# Nanobody variants against Mycobacterium tuberculosis LppA

The target was the putative lipoprotein LppA from Mycobacterium tuberculosis.

Target sequence: CTMDHNPDTSRRLTGEQKIQLIDSMRNKGSYEAARERLTATARIIADRVSAAIPGQTWKFDDDPNIQQSDRNGALCDKLTADIARRPIANSVMFGATFSAEDFKIAANIVREEAAKYGATTESSLFNESAKRDYDVQGNGYEFRLLQIKFATLNITGDCFLLQKVLDLPAGQLPPEPPIWPTTSTPH

Starting nanobody: QVQLQESGGGLVQPGGSLRLSCAASGFHLRNYFMYWVRQAPEKGLEWVSVIDYYRGRIYYADSVKGRFTVSRDNAKNTLYLQMNSLKPEDAAQYYCAKHATGPNPKSSLVRGQGTQVTVSS

Computed backbone of the complex, before any changes:
Amino acid sequence: CTMDHNPDTSRRLTGEQKIQLIDSMRNKGSYEAARERLTATARIIADRVSAAIPGQTWKFDDDPNIQQSDRNGALCDKLTADIARRPIANSVMFGATFSAEDFKIAANIVREEAAKYGATTESSLFNESAKRDYDVQGNGYEFRLLQIKFATLNITGDCFLLQKVLDLPAGQLPPEPPIWPTTSTPH
Amino acid sequence: QVQLQESGGGLVQPGGSLRLSCAASGFHLRNYFMYWVRQAPEKGLEWVSVIDYYRGRIYYADSVKGRFTVSRDNAKNTLYLQMNSLKPEDAAQYYCAKHATGPNPKSSLVRGQGTQVTVSS
Repeated sequence: CTMDHNPDTSRRLTGEQKIQLIDSMRNKGSYEAARERLTATARIIADRVSAAIPGQTWKFDDDPNIQQSDRNGALCDKLTADIARRPIANSVMFGATFSAEDFKIAANIVREEAAKYGATTESSLFNESAKRDYDVQGNGYEFRLLQIKFATLNITGDCFLLQKVLDLPAGQLPPEPPIWPTTSTPH
Repeated sequence: QVQLQESGGGLVQPGGSLRLSCAASGFHLRNYFMYWVRQAPEKGLEWVSVIDYYRGRIYYADSVKGRFTVSRDNAKNTLYLQMNSLKPEDAAQYYCAKHATGPNPKSSLVRGQGTQVTVSS
């Protein structure tokens, strides 16, 4: 269900531009460490939400396809996935949907924890019946609380270099990846 | 330069079909939750669909479930909305959207100019 496709080539960087971008990111740490930190944050949020709302529980999503998608992360805008990825925390599923009042409590907890990452721009598209969303973004991070059939928390981070790229000397291009499948669109 | 451009609207009779397109530039569609929303005269924005590409989850508003289908073409960085069995209440300006990013967004949404769907006999 998750297929990685080649990025749109309209944004290709030269080799020198790639080296400069990669080198500028080295002090941020690795994708793997960042993903671990985001998952710890997801646990903190979920624990706080369950503590604040009597009867609410949570778990990390146990669907193997979801788990693999979270581990793979999201694509960066300017670097290919063999160089860098945006970490995705393990997906949180809450045991029950939130009432309108409880959703506001949960969203406030999300807002507080997201601010620690510099994510402070809030938005919401719908708040009707039992369907609600809350999104907060900034500094390359997105925290999303979504309730349609289930209530979920998803966190996506900024772009980070893979550890294997960090292990290479500065000023060098990483080895080229295997050729990715081109534009295969299942119907 | 994040941009969305909707197209494919038009006039159809009740029961007809249209396919809307949403061309994205400046970002990869698959990196974001994407939405279809619509606005009828004298009404606010109504969400139609939310698409979570990473988890393979697509949700539809109850009013369109079973009649509308979202799909995508990653090579063209384009999102589609297939609308079947159109009703007069589906008439609206349709937008694809994502939540705004950046330090000082003027709106909570990034969307295009929209495309008009008109349903009349």

Every structure here, and every gain, loss or lack of change, was computed rather than measured.

## The CDR loops and their target partners

The first variant changed nanobody His28 to Arg (numbering is sequential along each chain). This CDR1 histidine had rested against target Pro7. Predicted binding was essentially unchanged, so the starting design remained the parent sequence. Arg28 formed a salt bridge with target Asp8 but also approached target Arg11, and the attraction and repulsion may have cancelled.

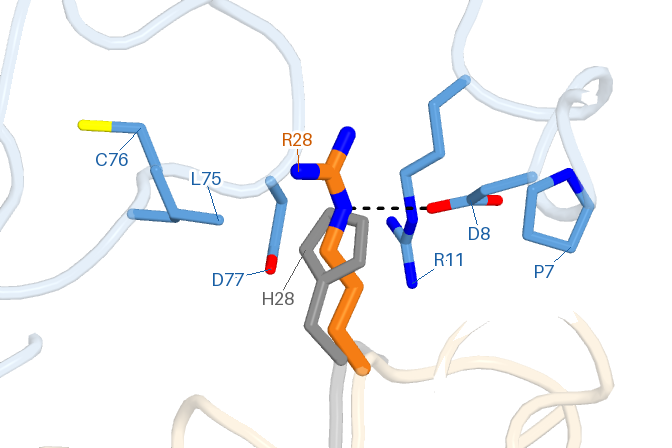
His28 to Arg, with the old side chain gray, the new one orange and target residues, including Pro7, Asp8 and Arg11, blue. Here and below, any dashes link polar atoms that lie close in one sampled model; a bond that most other predictions lack is treated as absent in the text.

In CDR2, Arg55 to Ser replaced a side chain that paired with target Asp70, hydrogen-bonded to Ser91 and lay against Ile66 and Asn154. The calculation disfavored it. No reliable pose emerged, but serine was plausibly too short to maintain those interactions.

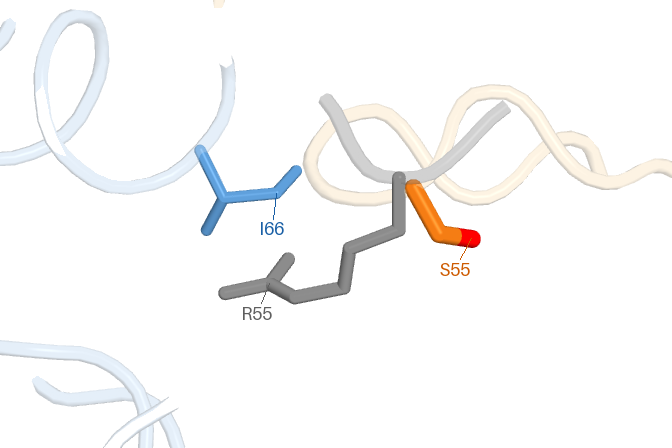
Arg55 to Ser near target Ile66, with the old binder superposed on the new pose.

His99 to Arg altered a CDR3 residue that hydrogen-bonded to target Ser123, Asp133 and Arg144 and touched Ser124, Leu125 and Asp135. The modelled interface was about as good as before, and His99 stayed. Arginine kept the Ser123 bond and formed salt bridges with both aspartates, a gain perhaps offset by the nearby positive charge of target Arg144.

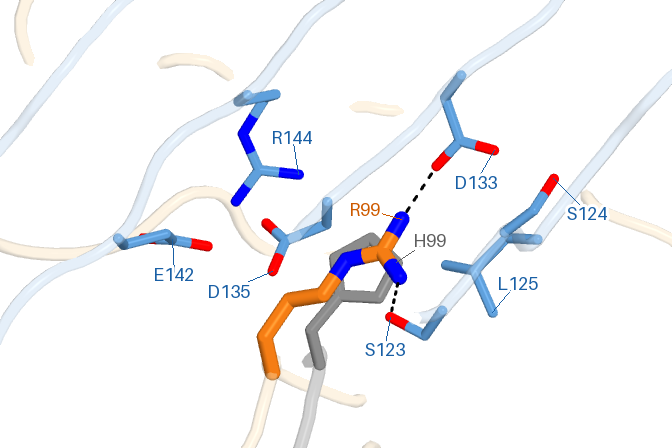
His99 to Arg among target Ser123, Leu125, Asp133, Asp135 and Arg144.

The next variant combined Tyr32 to Asp, Tyr54 to Phe and Pro103 to Lys. Tyr32 had grazed target Arg86, Tyr54 had contacted target Ala74 and Ile88 while its backbone bonded to Ser69, and Pro103 had lacked a consistent partner. Predicted binding improved greatly, and this became the parent sequence.

Phe54 preserved the tyrosine's contacts, Lys103 made a backbone-to-backbone hydrogen bond with target Asn139, and Asp32 sat near the similarly charged target Glu142. The new backbone bond may have secured CDR3, but the contributions of the three replacements could not be separated.

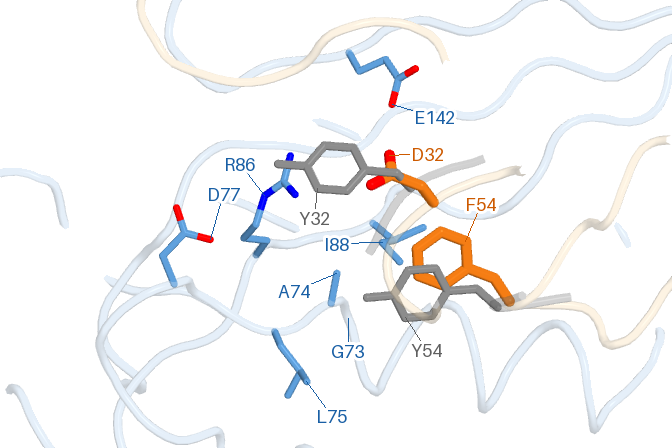
Tyr54 to Phe and Tyr32 to Asp, with target Ala74, Arg86, Ile88 and Glu142.

## CDR1 beside target Leu75 and the N-terminal segment

Asn31 to Leu changed a residue that lay against target Leu75 and hydrogen-bonded to its backbone. The calculation favored this replacement, and it joined the parent sequence. Leu31 gave up the hydrogen bond but still touched Leu75, suggesting that nonpolar contact suited this spot better. Elsewhere, nanobody Arg57 gained a salt bridge with target Asp63, which may also have helped.

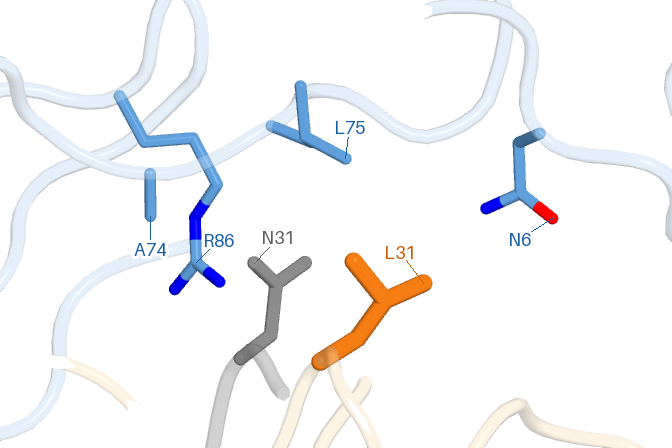
Asn31 to Leu beside target Ala74, Leu75 and Arg86.

His28 to Pro was then paired with Ala100 to Ser. His28 had touched target Pro7, and the backbone of Ala100 had bonded to target Gln137. The calculation showed no real preference, and neither replacement was kept. Pro28 met target Met3, while Ser100 retained the Gln137 bond, as might be expected of an interaction made through the main chain.

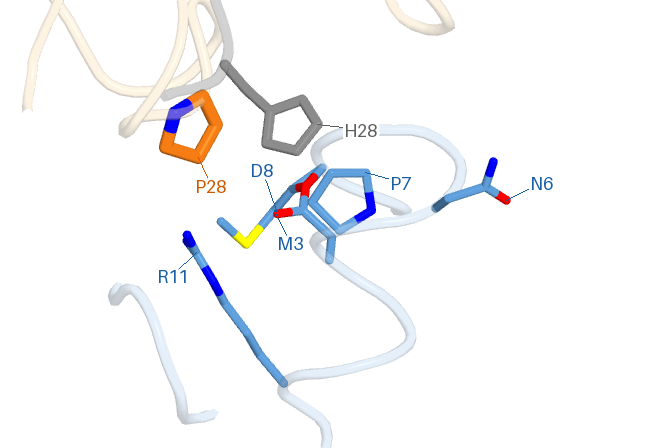
His28 to Pro with target Met3, Asn6, Pro7, Asp8 and Arg11.

## CDR3 along the target strands

Another variant joined His99 to Arg with Lys103 to Pro. In the parent sequence, His99 bonded to target Ser123 and Asp133, and Lys103 lightly touched target Asn139. Predicted binding was sharply reduced, and the nanobody could not be placed with confidence. Because Arg99 had been neutral earlier, suspicion fell on proline, which restricts the backbone and lacks an amide hydrogen. That earlier comparison used a different parent sequence, however, so the cause remained uncertain.

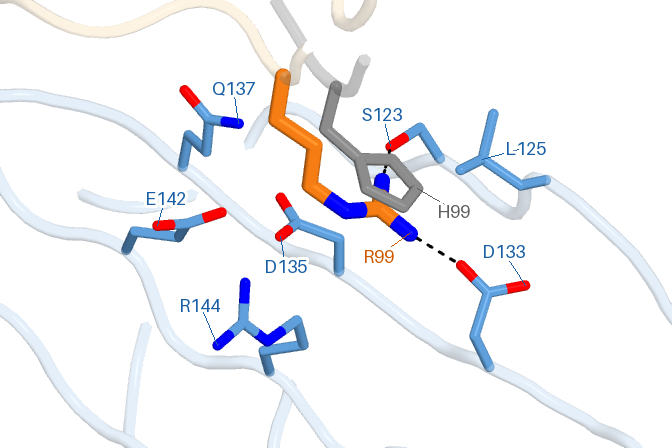
His99 to Arg with target Ser123, Asp133, Asp135, Gln137 and Arg144.

## CDR1 and CDR2 around the target helix and loops

Asp32 to Tyr, Phe54 to Tyr and Arg55 to Gly came together. Asp32 had no persistent partner, Phe54 lay on target Ala74 and Ile88, and Arg55 engaged target Ile66, Asp70, Ser91 and Asn154. The modelled interface deteriorated. The nanobody shifted, with Tyr54 touching target Leu75 and bonding to the backbone of Gly73, while neither Tyr32 nor Gly55 held a stable contact. Nanobody Leu31 also lost its contact with Leu75, possibly part of the cost.

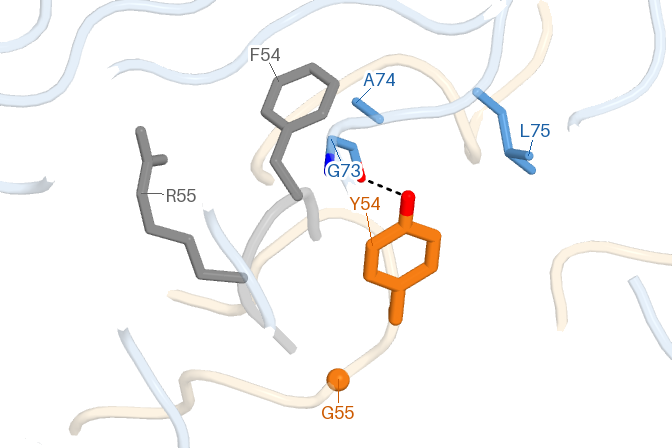
Phe54 to Tyr and Arg55 to Gly near target Gly73, Ala74 and Leu75, with the old binder overlaid on the new pose.

Phe54 to Tyr and Arg55 to Gly were next made with Asp32 left in place, altering the same contacts around target Ile88 and Asp70. Predicted binding was roughly unchanged, and the parent sequence stood. Gly55 made no lasting contact, but Tyr54 lay against target Ala74 and Leu75 and bonded to the backbones of Gly73 and Leu75, perhaps compensating for the missing arginine. Comparison with the preceding variant favored Asp32 over Tyr in this background, although direct contacts did not explain why.

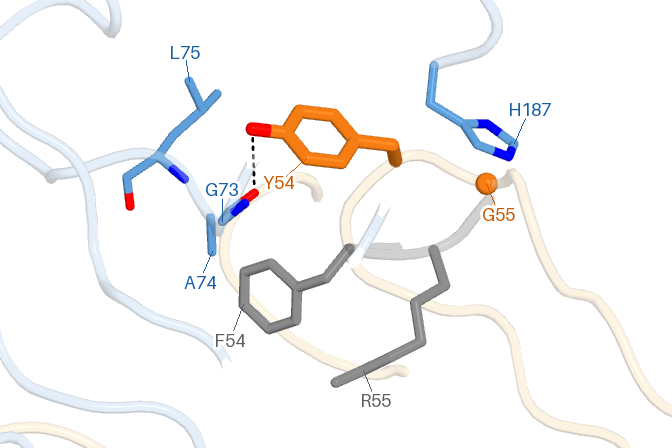
Phe54 to Tyr and Arg55 to Gly with target Gly73, Ala74, Leu75 and His187, the old binder superposed on the new pose.

His28 to Pro was also tried alone, again replacing the side chain that touched target Pro7. It was slightly disfavored by the calculation. Pro28 rested on target Asp8, and nanobody Arg30 picked up target Asn6 and Asp8. The backbone bond from nanobody Phe54 to target Ser69 disappeared, but it had also done so in the neutral variant containing Ser100, leaving the small penalty without a clear cause.

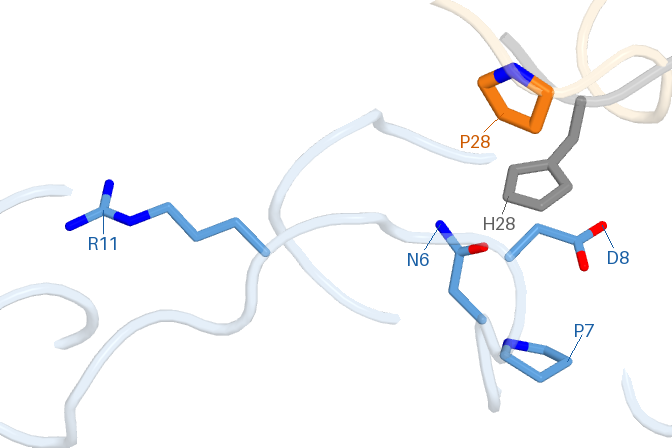
His28 to Pro beside target Asn6, Pro7, Asp8 and Arg11.

Phe33 to Ala with Arg55 to Gly removed both a ring that lay against target Arg144 and the side chain that reached target Asp70, Ser91 and Asn154. The modelled interface deteriorated severely. Ala33 scarcely reached Arg144, Gly55 had no regular partner, and in the shifted pose nanobody Phe54 lost target Ser69, Ala74 and Ile88. Removing two large side chains probably left too little support, though the effect of Ala33 alone was not tested.

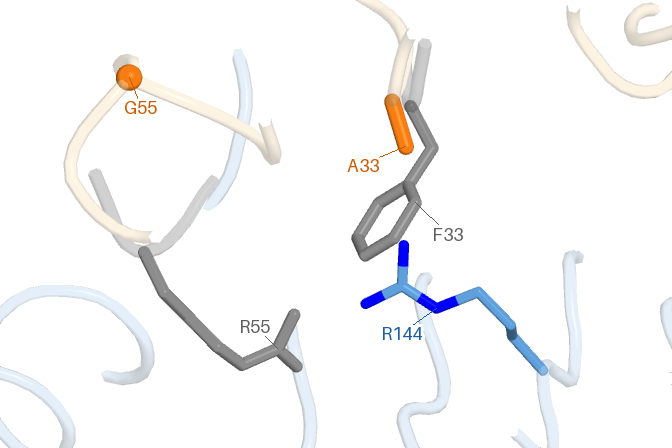
Arg55 to Gly and Phe33 to Ala with target Arg144, the old binder overlaid on the new pose.

His28 to Pro was then combined with Gly56 to His. His28 had contacted target Pro7, whereas Gly56 had no consistent contact. The calculation favored the pair, and both entered the parent sequence. Pro28 only brushed target Asp77, as His56 did target Ser69, but nanobody Arg55 gained contact with Ser69 and nanobody Tyr59 with target Phe150. Since Pro28 alone had been slightly unfavorable, His56 was the likely source of the gain, perhaps by adjusting the shape of CDR2.

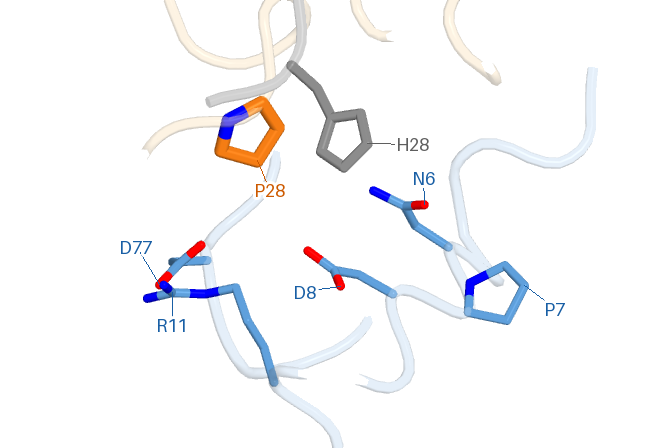
His28 to Pro with target Pro7, Asp8, Arg11 and Asp77.

Arg55 to His exchanged a residue that now touched target Ile66 and Ser69, paired with Asp70 and bonded to Ser91 and Asn154. Predicted binding was reduced. Histidine still touched Ile66 and hydrogen-bonded to Asp70 and Ser91, but the salt bridge and the Ser69 and Asn154 contacts were gone. A shorter, mostly neutral side chain apparently did only part of arginine's job.

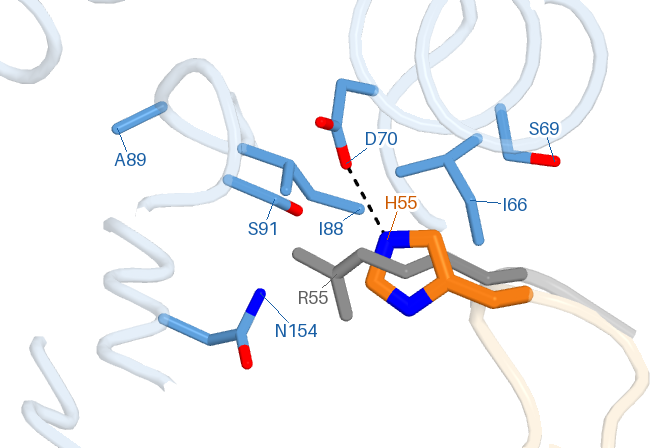
Arg55 to His among target Ile66, Ser69, Asp70, Ser91 and Asn154.

## The target surfaces around Ser123 and Ile88

One variant carried Phe54 to Tyr, His99 to Arg and Ser108 to Val. Phe54 had contacted target Ala74 and Ile88, His99 had bonded to target Ser123 and Asp133, and Ser108 had touched Ser123 and bonded to it through the nanobody backbone. The combination was strongly disfavored by the calculation. With no dependable pose, the contacts offered no explanation, and no single replacement could be blamed.

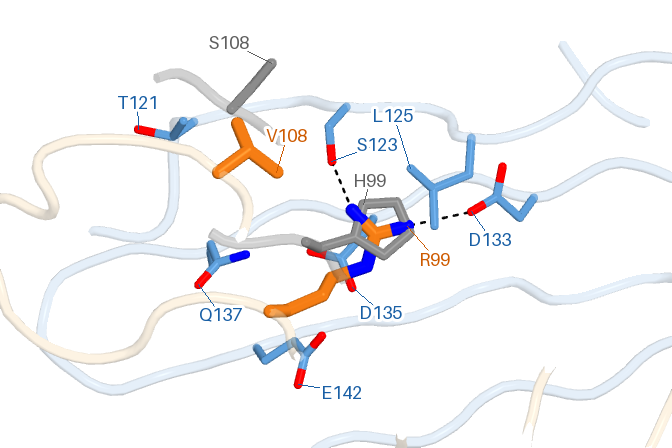
His99 to Arg and Ser108 to Val with target Thr121, Ser123, Leu125, Asp133 and Asp135.

Tyr35 to Leu and Phe54 to Val exchanged aromatic rings for aliphatic side chains. Tyr35 had rested on target Leu125 and Phe126, and Phe54 on target Ala74 and Ile88. A large reduction in predicted binding followed. The pose moved, and Leu35 kept its predecessor's partners, while Val54 made only a backbone bond to target Ser69. Lost reach at position 54 was a plausible cause, although Leu35 may have contributed.

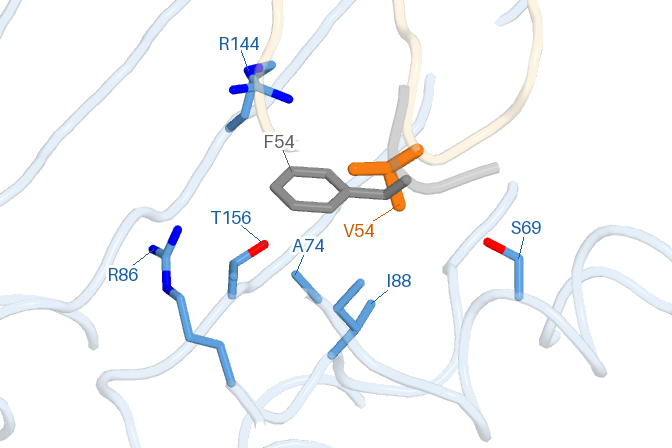
Phe54 to Val with target Ser69, Ala74, Arg86 and Ile88.

Ser108 to His enlarged a CDR3 residue that sat against target Ser123 and bonded to it through the main chain. The modelled interface deteriorated. His108 kept those interactions, reached target Thr121 and Glu122, and bonded to the Glu122 backbone. However, nanobody His99 lost contact with target Leu125, so the added bulk may have disturbed the neighboring fit.

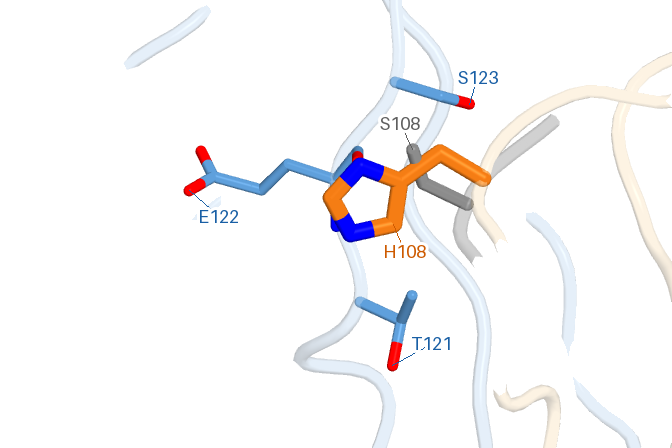
Ser108 to His beside target Thr121, Glu122 and Ser123.

## The target loop from Leu75 to Asp77

Leu31 to Glu put a charge where leucine had touched target Leu75 and Asp77 and made a backbone bond to target Arg86. Predicted binding was greatly reduced. Glu31 still touched Leu75 and formed a salt bridge with target Arg11, but the Asp77 and Arg86 contacts vanished, and nanobody Phe54 left target Ile88. A carboxylate was probably a poor match for a nonpolar patch bordered by an aspartate.

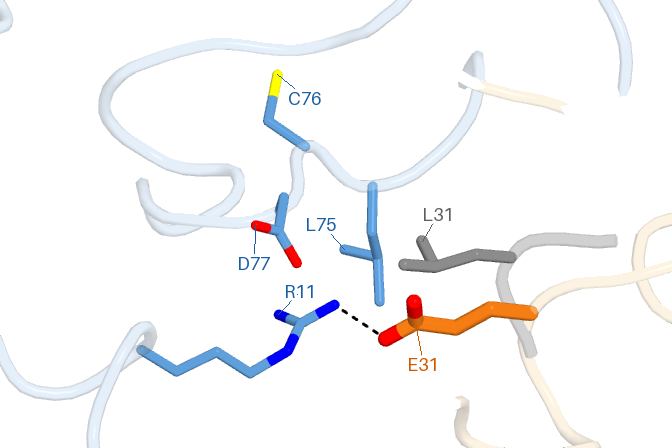
Leu31 to Glu with target Arg11, Leu75, Cys76 and Asp77.

## The interface as a whole

The best design was the variant that added Pro28 and His56 to a parent sequence already carrying Leu31, Asp32, Phe54 and Lys103. Its predicted binding was far better than that of the starting nanobody, and its interface was modelled with confidence.

Final sequence: QVQLQESGGGLVQPGGSLRLSCAASGFPLRLDFMYWVRQAPEKGLEWVSVIDYFRHRIYYADSVKGRFTVSRDNAKNTLYLQMNSLKPEDAAQYYCAKHATGKNPKSSLVRGQGTQVTVSS

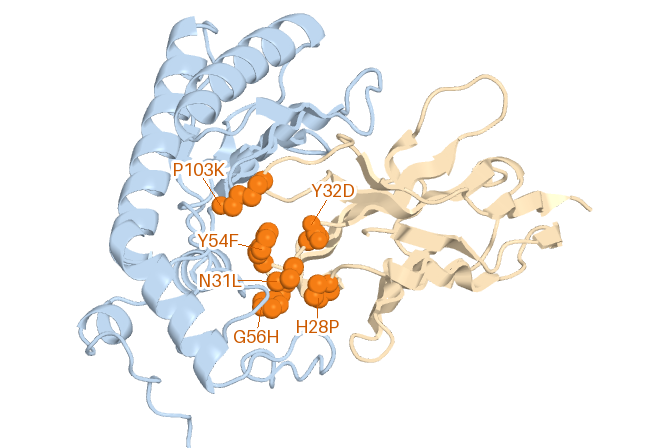
The whole final complex, with the target pale blue, the nanobody pale orange and side chains that differ from the start as orange spheres.

In CDR1 and CDR2, the predictions favored nonpolar Leu31 against target Leu75, an aromatic ring at position 54 near target Ala74 and Ile88, and long, positive Arg55 reaching target Asp70. Losing that arginine was tolerated only in a variant with Tyr54 and Asp32. Aspartate at position 32 and histidine at 56 appeared useful despite little direct contact.

Across the rest of the site, the favored design kept Phe33 on target Arg144, Tyr35 and framework Trp47 around target Phe126, and His99 bonded to target Ser123 and Asp133. It also had small Ser108 beside Ser123, and Lys103 making a backbone bond with target Asn139 and a salt bridge with target Asp158.

The predictions argued against a negative charge at nanobody position 31, added bulk at 108 and shortening Arg55 on its own, as well as the combinations that stripped aromatic rings from positions 33, 35 and 54 or restored Pro103. New salt bridges from positions 28, 31 and 99 brought no predicted gain, so an added contact was best judged together with the nearby charges and the packing it displaced.